Scientist: A phenylalanine in a surface loop marks this site on the target, an N-acetyltransferase domain-containing protein. The binder is a nanobody, and numbering runs sequentially along each chain.

The target is: MITRPIEQRDNAAVREIIRESLESHGLAIPGSAYFDPQLGELAQFYDSLPHAGYWVVEVEGRVMGGVGIAPFGIAPFGTAICELQKLYLRPEVQGRGLSRLLMDEALSFAACHYGQCYLETTHSLRTACILYEKYGFRLLPEPLPGSEHSAMDAWYLKDLEPHP

The starting nanobody is: QVKLEESGGGLVQAGRSLRLSCAASEHLSSIIVMGWFRQAPGKERESVAVIIIGNGRTSYADSVKGRFTISRDNAKKTLYLQMNSLKPEDTAVYYCAALYIGDSIQISWGQGTQVTVSS

The two are predicted to dock like this:
């Protein structure tokens, strides 16, 4: 099992994983990541942003999931707050600790550049919500200003400790 | 709406120090993050220094690292910016801001205080 930065060759597999996961939870709807214009070009999208990245996990040469970090664009605090984005795994590899590998990679990167990490999700993604809470994310009563995914109904914020 | 009031600005010679203060007009019930921002003539407003209230972690613009220090007092109602080794390029209007949970999650801004650094 290997985590690594996304490459252009991974774009199609990652889009498939994200879309299939959202479909299986009834979230192939406006206001979710399903319709994000960057979805087929994630490698290029994250490369174009300051202090951003997307990481994939490989199992036996196959991309099985990923996670992204991007600057969260709330003025005036956008240089201090990032967003954790698009954490998804293929169903057949869930329960094997891969989401923890991806979270550790993303949050280690985020802590080098940001003081807080924000994410949007839905309560129906129960396993993900449990994971976020175990990582010290706290639930917010509403989205931060600048939220772009109106179909989401759960919002979390984590204070990041300085990277050792 | 909570009001923030900056003070401590003024005219200062290059190489000298200045300390800015930002006081809240009333208690902010749940502050997430506070910061100092500046806008020079003809430029966009930029982040100078930020402090995360929950753990005290700070971050600084590269241009001020090692010279400026953001801090907050024990009462947690006053935010400070200690500005050492000032340069003419530090000339700007300085603003404080807070992201907090009131009736909703909101950002409050101060009115700004002018800092002018002469060579």
């Amino acid at each position: 099992m290997i985590t690594r930065p996304i490459e252009q060759r991974d774009n199609a597999a990652v889009r498939e994983i994200i879309r299939e996961s959202l479909e299986s939870h009834g979230l192939a709807i406006p206001g979710s990541a399903y319709f994000d214009p960057q979805l087929g070009e994630l490698a290029q999208f994250y490369d174009s942003l300051p202090h951003a990245g997307y990481w994939v996990v490989e199992v036996e040469g196959r991309v099985m999931g990923g996670v992204g970090i991007a600057p969260f664009g709330i003025a005036p605090f956008g240089t201090a707050i990032c967003e954790l984005q698009k954490l998804y795994l293929r169903p057949e590899v869930q329960g094997r600790g891969l989401s923890r590998l991806l979270m550790d990679e993303a949050l280690s990167f985020a802590a080098c550049h940001y003081g807080q990490c924000y994410l949007e999700t839905t309560h129906s993604l129960r396993t993900a919500c449990i994971l976020y809470e175990k990582y010290g994310f706290r639930l917010l009563p509403e989205p931060l200003p600048g939220s772009e995914h109106s179909a989401m109904d759960a919002w979390y914020l984590k204070d990041l400790e300085p990277h050792p | 709406q909570v009001k923030l009031e900056e003070s401590g600005g003024g005219l200062v010679q290059a190489g000298r120090s200045l300390r800015l203060s930002c006081a809240a007009s009333e208690h902010l019930s749940s502050i997430i993050v506070m910061g100092w921002f500046r806008q020079a003539p003809g430029k966009e407003r930029e982040s100078v220094a930020v402090i995360i209230i929950g753990n005290g972690r700070t971050s600084y613009a590269d241009s001020v690292k090692g010279r400026f220090t953001i801090s907050r007092d024990n009462a947690k109602k006053t935010l400070y910016l200690q500005m050492n080794s000032l340069k003419p390029e530090d000339t700007a209007v300085y603003y404080c801001a807070a992201l907090y949970i009131g009736d909703s999650i909101q950002i409050s801004w101060g009115q700004g205080t002018q800092v002018t650094v002469s060579s």

Colleague: That is the target's Phe77, which meets nanobody Val33, Phe37, Val50, Leu99 and Ile107. Elsewhere, nanobody Arg57 hydrogen-bonds to the target backbone. All structures and binding effects here are computed estimates, not measurements.

Scientist: Assume p.Val50Thr + p.Ala97Met are introduced. Val50 in CDR2 rests against the target's Phe77, and Ala97 in CDR3 grazes it. Is binding predicted to drop?

Colleague: Yes, sharply, and no reliable binding arrangement emerges. A hydroxyl may suit the nonpolar ring poorly, or methionine may crowd it; the pair doesn't tell us which.

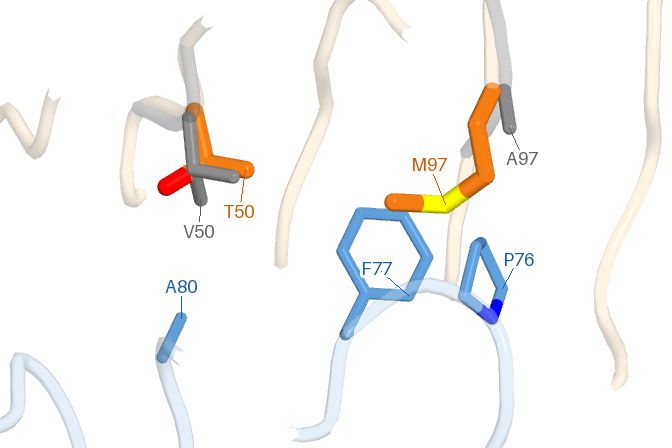
The p.Val50Thr + p.Ala97Met variant is laid onto the earlier pose by target Pro76, Phe77 and Ala80, with old side chains gray, new ones orange and target residues blue. Each close-up shows one of several predicted models, with close polar atoms joined by dashes; some don't hold up in repeat predictions, and the text doesn't count them.

Scientist: What's the verdict on p.Val33Pro? This CDR1 valine also touches the target's Phe77.

Colleague: Favorable: predicted binding is stronger, so this becomes the working design. Pro33 keeps that contact, while nanobody Asn55 gains target Gly115 and nanobody Leu99 leaves Phe77. Proline may stiffen the loop while still offering the ring a nonpolar surface.

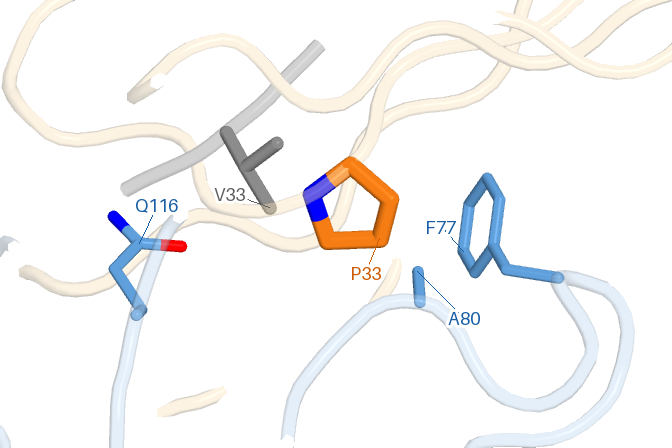
The p.Val33Pro change is shown with target Phe77, Ala80 and Gln116.

Scientist: Pro33 now meets target Phe77, and Leu99 in CDR3 meets target Ile74 and Pro145. Is the p.Pro33Ala + p.Leu99Lys variant a stronger binder?

Colleague: No, it's predicted to be far weaker, with no dependable placement. Alanine gives up proline's rigidity and lysine brings charge to a greasy patch; either could be responsible.

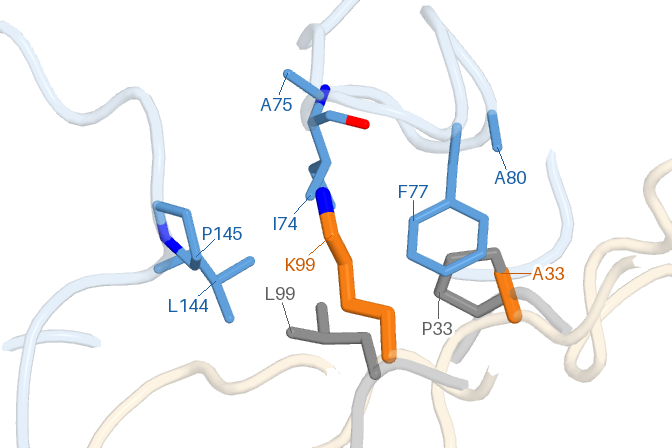
The p.Pro33Ala + p.Leu99Lys variant is laid onto the earlier pose near target Ile74, Phe77 and Pro145.

Scientist: In CDR3, Gly102 just brushes target Pro141, and Ser104 target Glu142. Does the nanobody bind better with p.Gly102Pro + p.Ser104Gly?

Colleague: No, much worse in the prediction. Pro102 has no consistent partner, Gly104 still skims Glu142, and nanobody Ile105 gains target Pro145. Those contacts hardly explain the loss; perhaps moving the flexible glycine and adding proline distorts the loop.

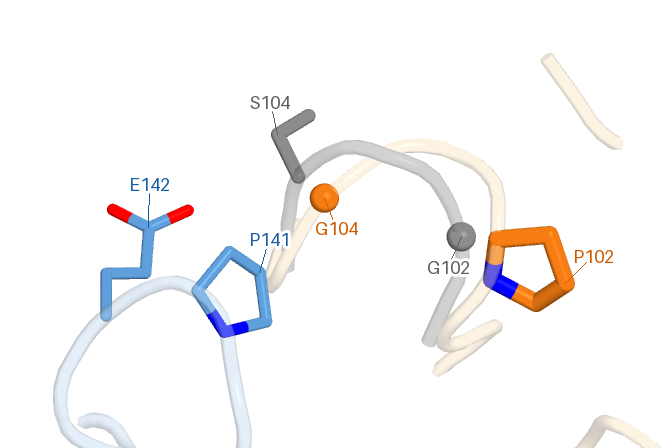
The p.Gly102Pro + p.Ser104Gly changes appear beside target Pro141 and Glu142.

Scientist: Does p.Leu99Trp, replacing the leucine against target Ile74 and Pro145, outperform the working design?

Colleague: No, it's expected to underperform badly, and the complex becomes uncertain. Tryptophan is hydrophobic too, so size or shape is the likelier problem.

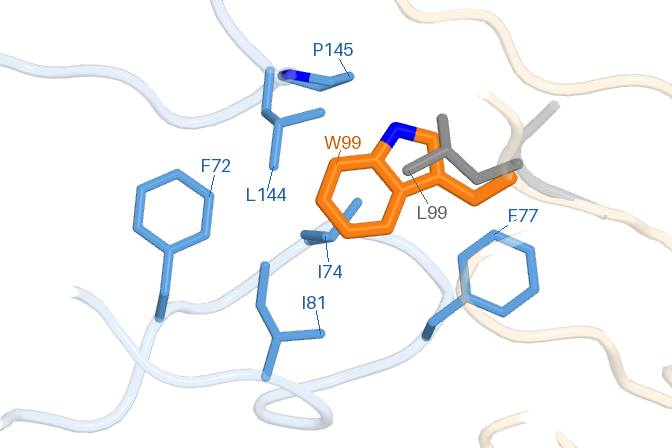
The p.Leu99Trp variant is laid onto the earlier pose among target Ile74, Phe77, Leu144 and Pro145.

Scientist: What's the likely effect of p.Gly102Asn, at the glycine bordering target Pro141?

Colleague: Likely no real change in predicted binding, so Gly102 stays. Asparagine makes the same glancing contact. The position apparently has room for a side chain, though this one adds nothing.

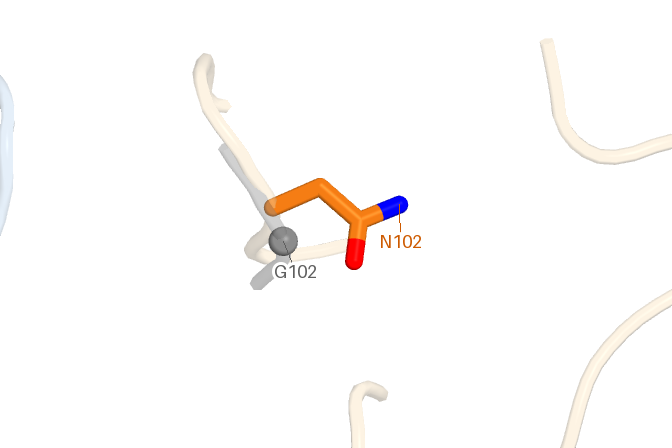
The p.Gly102Asn change is shown with no target residue near enough to draw.

Scientist: Ile105 in CDR3 lies along target Leu140, Pro141, Glu142 and Leu144, and its backbone hydrogen-bonds to Glu142. With p.Ile105Leu, is binding predicted to drop?

Colleague: Yes, it is. Leucine keeps the hydrogen bond and the other contacts but loses Leu140. The side chains are isomers, so isoleucine's branch near the backbone probably fits this loop better.

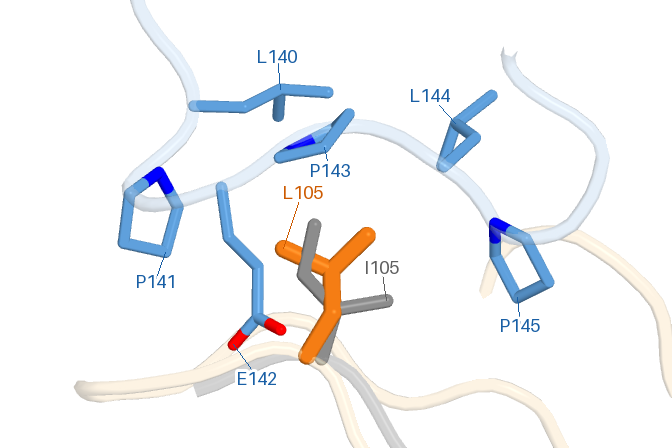
The p.Ile105Leu change sits against the target stretch from Leu140 to Pro145.

Scientist: And the verdict on p.Ile105Phe, against that same target stretch?

Colleague: Very unfavorable: predicted binding is far weaker, without a trustworthy docked position. Together with leucine, this suggests the spot selects for shape as well as greasiness.

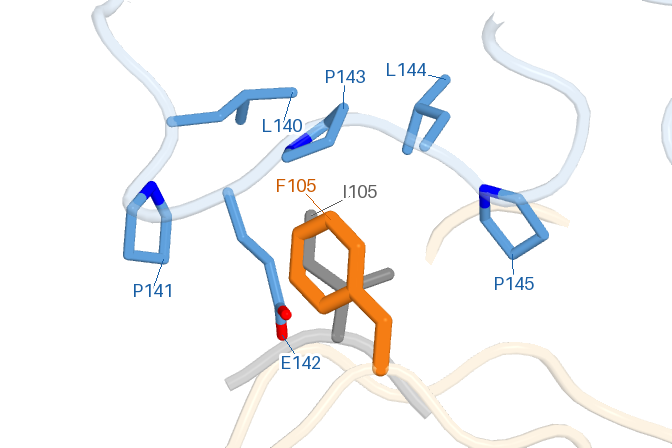
The p.Ile105Phe change is shown with target Leu140 through Pro145.

Scientist: Ile32 in CDR1 contacts target Gln116 and Leu157, while Leu99 still contacts target Ile74 and Pro145. Is the p.Ile32Tyr + p.Leu99Pro variant stronger?

Colleague: No, it's modelled as much weaker, and its placement is unresolved. Tyrosine may be too bulky, or proline may bend CDR3 and give up leucine's reach. Their effects can't be separated.

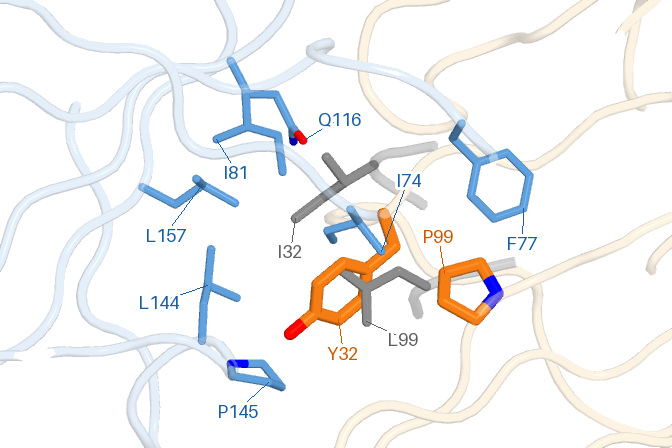
The p.Ile32Tyr + p.Leu99Pro changes appear with target Ile74, Gln116, Pro145 and Leu157.

Scientist: Gly35 in CDR1 lies at the fringe of target Phe77. Is binding better with p.Gly35Asp?

Colleague: No, it's predicted to be far worse. Asp35 presses against Phe77 and hydrogen-bonds to the backbone of target Gly78, and nanobody Leu99 regains Phe77. But nanobody Val50, Asn55 and Leu99 lose target Phe77, Gly115 and Pro145, respectively. Burying a carboxylate and shifting its neighbours probably costs more than the new bond repays.

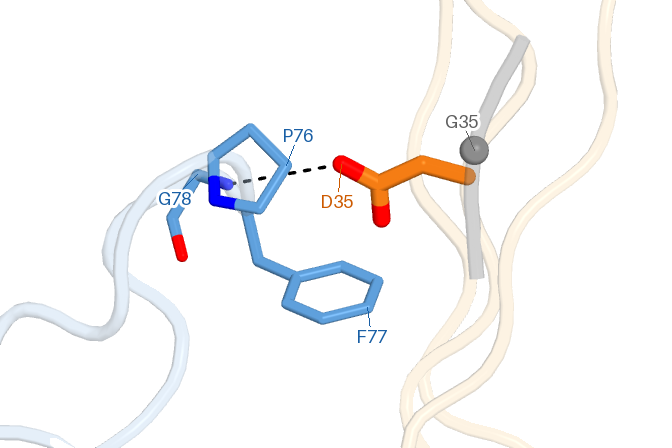
The p.Gly35Asp change is shown by target Pro76, Phe77 and Gly78.

Scientist: Does p.Ile32Leu + p.Ser104His outperform the working design? Ile32 touches target Gln116 and Leu157; Ser104 only skims target Glu142.

Colleague: Yes, in the prediction it does, and both changes carry forward. Leu32 keeps Leu157 but not Gln116, His104 hydrogen-bonds to Glu142, and nanobody Ile107 loses target Phe77. Histidine's longer reach to the acidic residue could help, but neither change can take the credit alone.

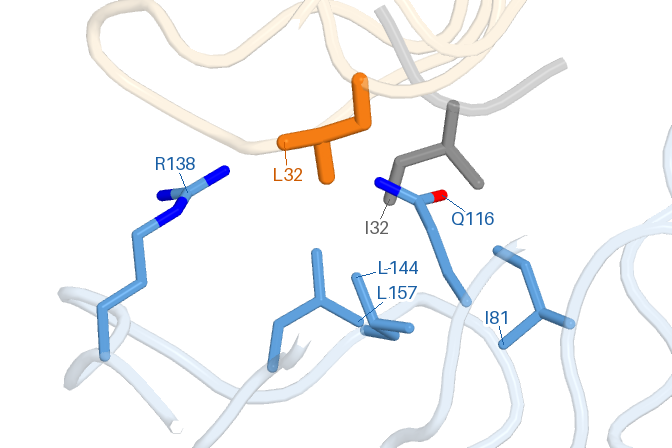
The p.Ile32Leu change is shown with target Gln116, Arg138 and Leu157.

Scientist: What's the likely effect of p.Leu32Met, at the leucine now against target Leu157?

Colleague: A predicted loss in binding. Methionine touches both Leu157 and target Gln116. Nanobody Asn55 gains a hydrogen bond to the target's Gly115 backbone and nanobody Ile107 regains target Phe77, but nanobody Ile105 loses target Leu144. That loss, or methionine's flexibility, may outweigh the added contacts.

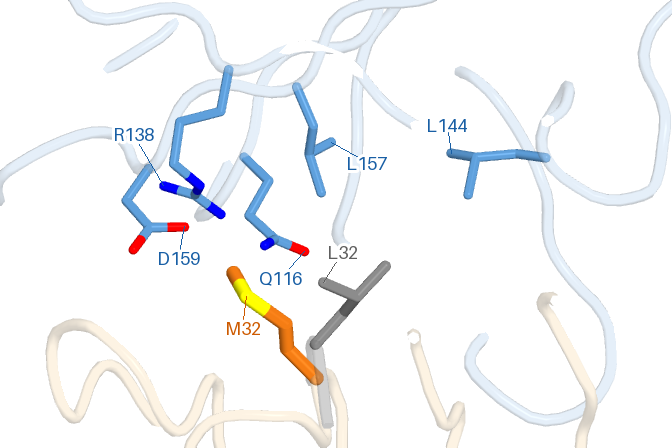
The p.Leu32Met change appears with target Gln116, Leu144 and Leu157.

Scientist: Assume p.Ala98Ser, at a CDR3 alanine in slight contact with target Phe77. Is binding predicted to drop?

Colleague: Yes, steeply. Serine grazes the ring just as alanine does, so the contacts offer no explanation. The hydroxyl might disturb the base of the loop.

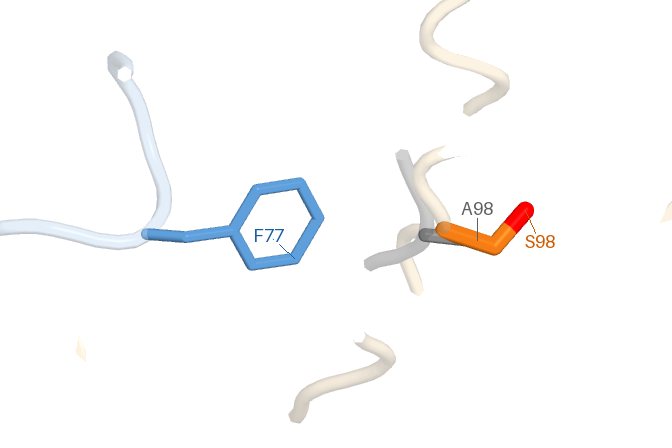
The p.Ala98Ser change is shown beside target Phe77.

Scientist: Ala97 now sits against target Phe77, and Ile107 in CDR3 against target Ile74 and Pro76. What's the verdict on p.Ala97Arg + p.Ile107Tyr?

Colleague: Strongly unfavorable for predicted binding, with no convincing complex. Both add bulk around the target loop, and arginine adds charge. Crowding by either is plausible, as with the earlier pair containing Met97.

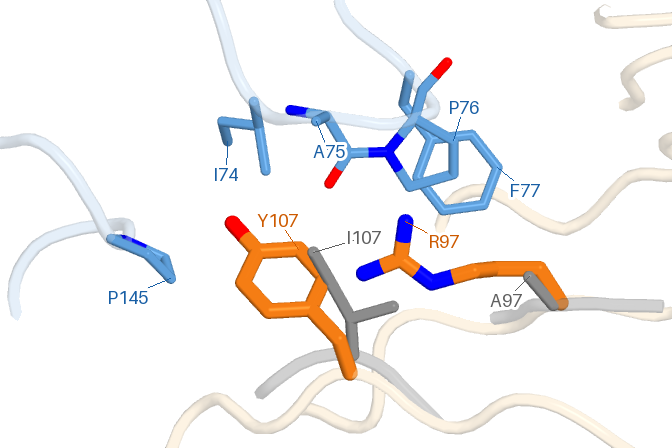
The p.Ala97Arg + p.Ile107Tyr variant is laid onto the earlier pose near target Ile74, Pro76 and Phe77.

Scientist: Tyr100 in CDR3 has no consistent contact with the target. Is the p.Tyr100Gly variant a stronger binder?

Colleague: Yes, it's predicted to be stronger, and the change is kept. Glycine has no stable partner either, but nanobody Ile107 regains target Phe77. The benefit is presumably indirect, with a freer backbone letting CDR3 settle.

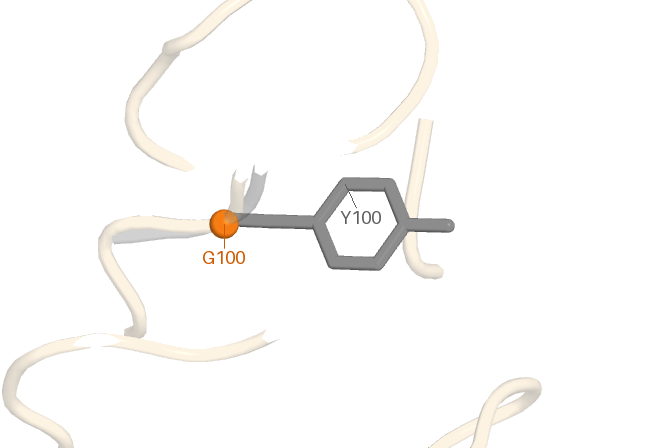
The p.Tyr100Gly change is shown with no target residue close enough to draw.

Scientist: Which design comes out best overall?

Colleague: The one carrying p.Ile32Leu + p.Val33Pro + p.Tyr100Gly + p.Ser104His. Its interface is confidently modelled, and its predicted binding is far better than the starting nanobody's.

Its sequence is: QVKLEESGGGLVQAGRSLRLSCAASEHLSSILPMGWFRQAPGKERESVAVIIIGNGRTSYADSVKGRFTISRDNAKKTLYLQMNSLKPEDTAVYYCAALGIGDHIQISWGQGTQVTVSS

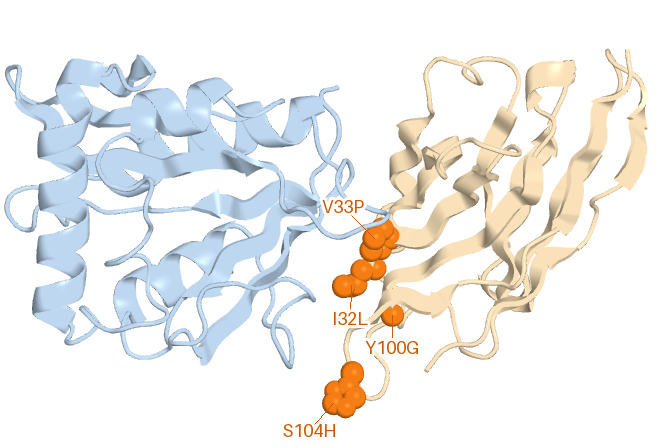
The whole final complex shows the target in pale blue, the nanobody in pale orange and the changed side chains as orange spheres.

Scientist: So what does this target want from a binder?

Colleague: The predictions favor a close, nonpolar fit around the target's Ile74, Pro76 and Phe77, supplied by nanobody Pro33, Phe37, Val50, Ala97, Leu99, Ile107 and Trp109. They prefer isoleucine at nanobody position 105 along the target's Leu140 loop, and leucine over methionine at 32 against target Leu157.

Polar side chains have their place where partners await them: nanobody His104 bonds to target Glu142, Asn55 to target Leu160 and Glu161, and Arg57 to the backbone of target Ala111, Tyr114 and Leu160. Asn55 and Arg57 are never varied, so their value is inferred from contacts.

In the nanobody, the predictions favor glycine at 35 and 100 and alanine at 98. They argue against large aromatics at 99 or 105, and against added charge or polarity beside the target's Phe77, even when it brings a new hydrogen bond.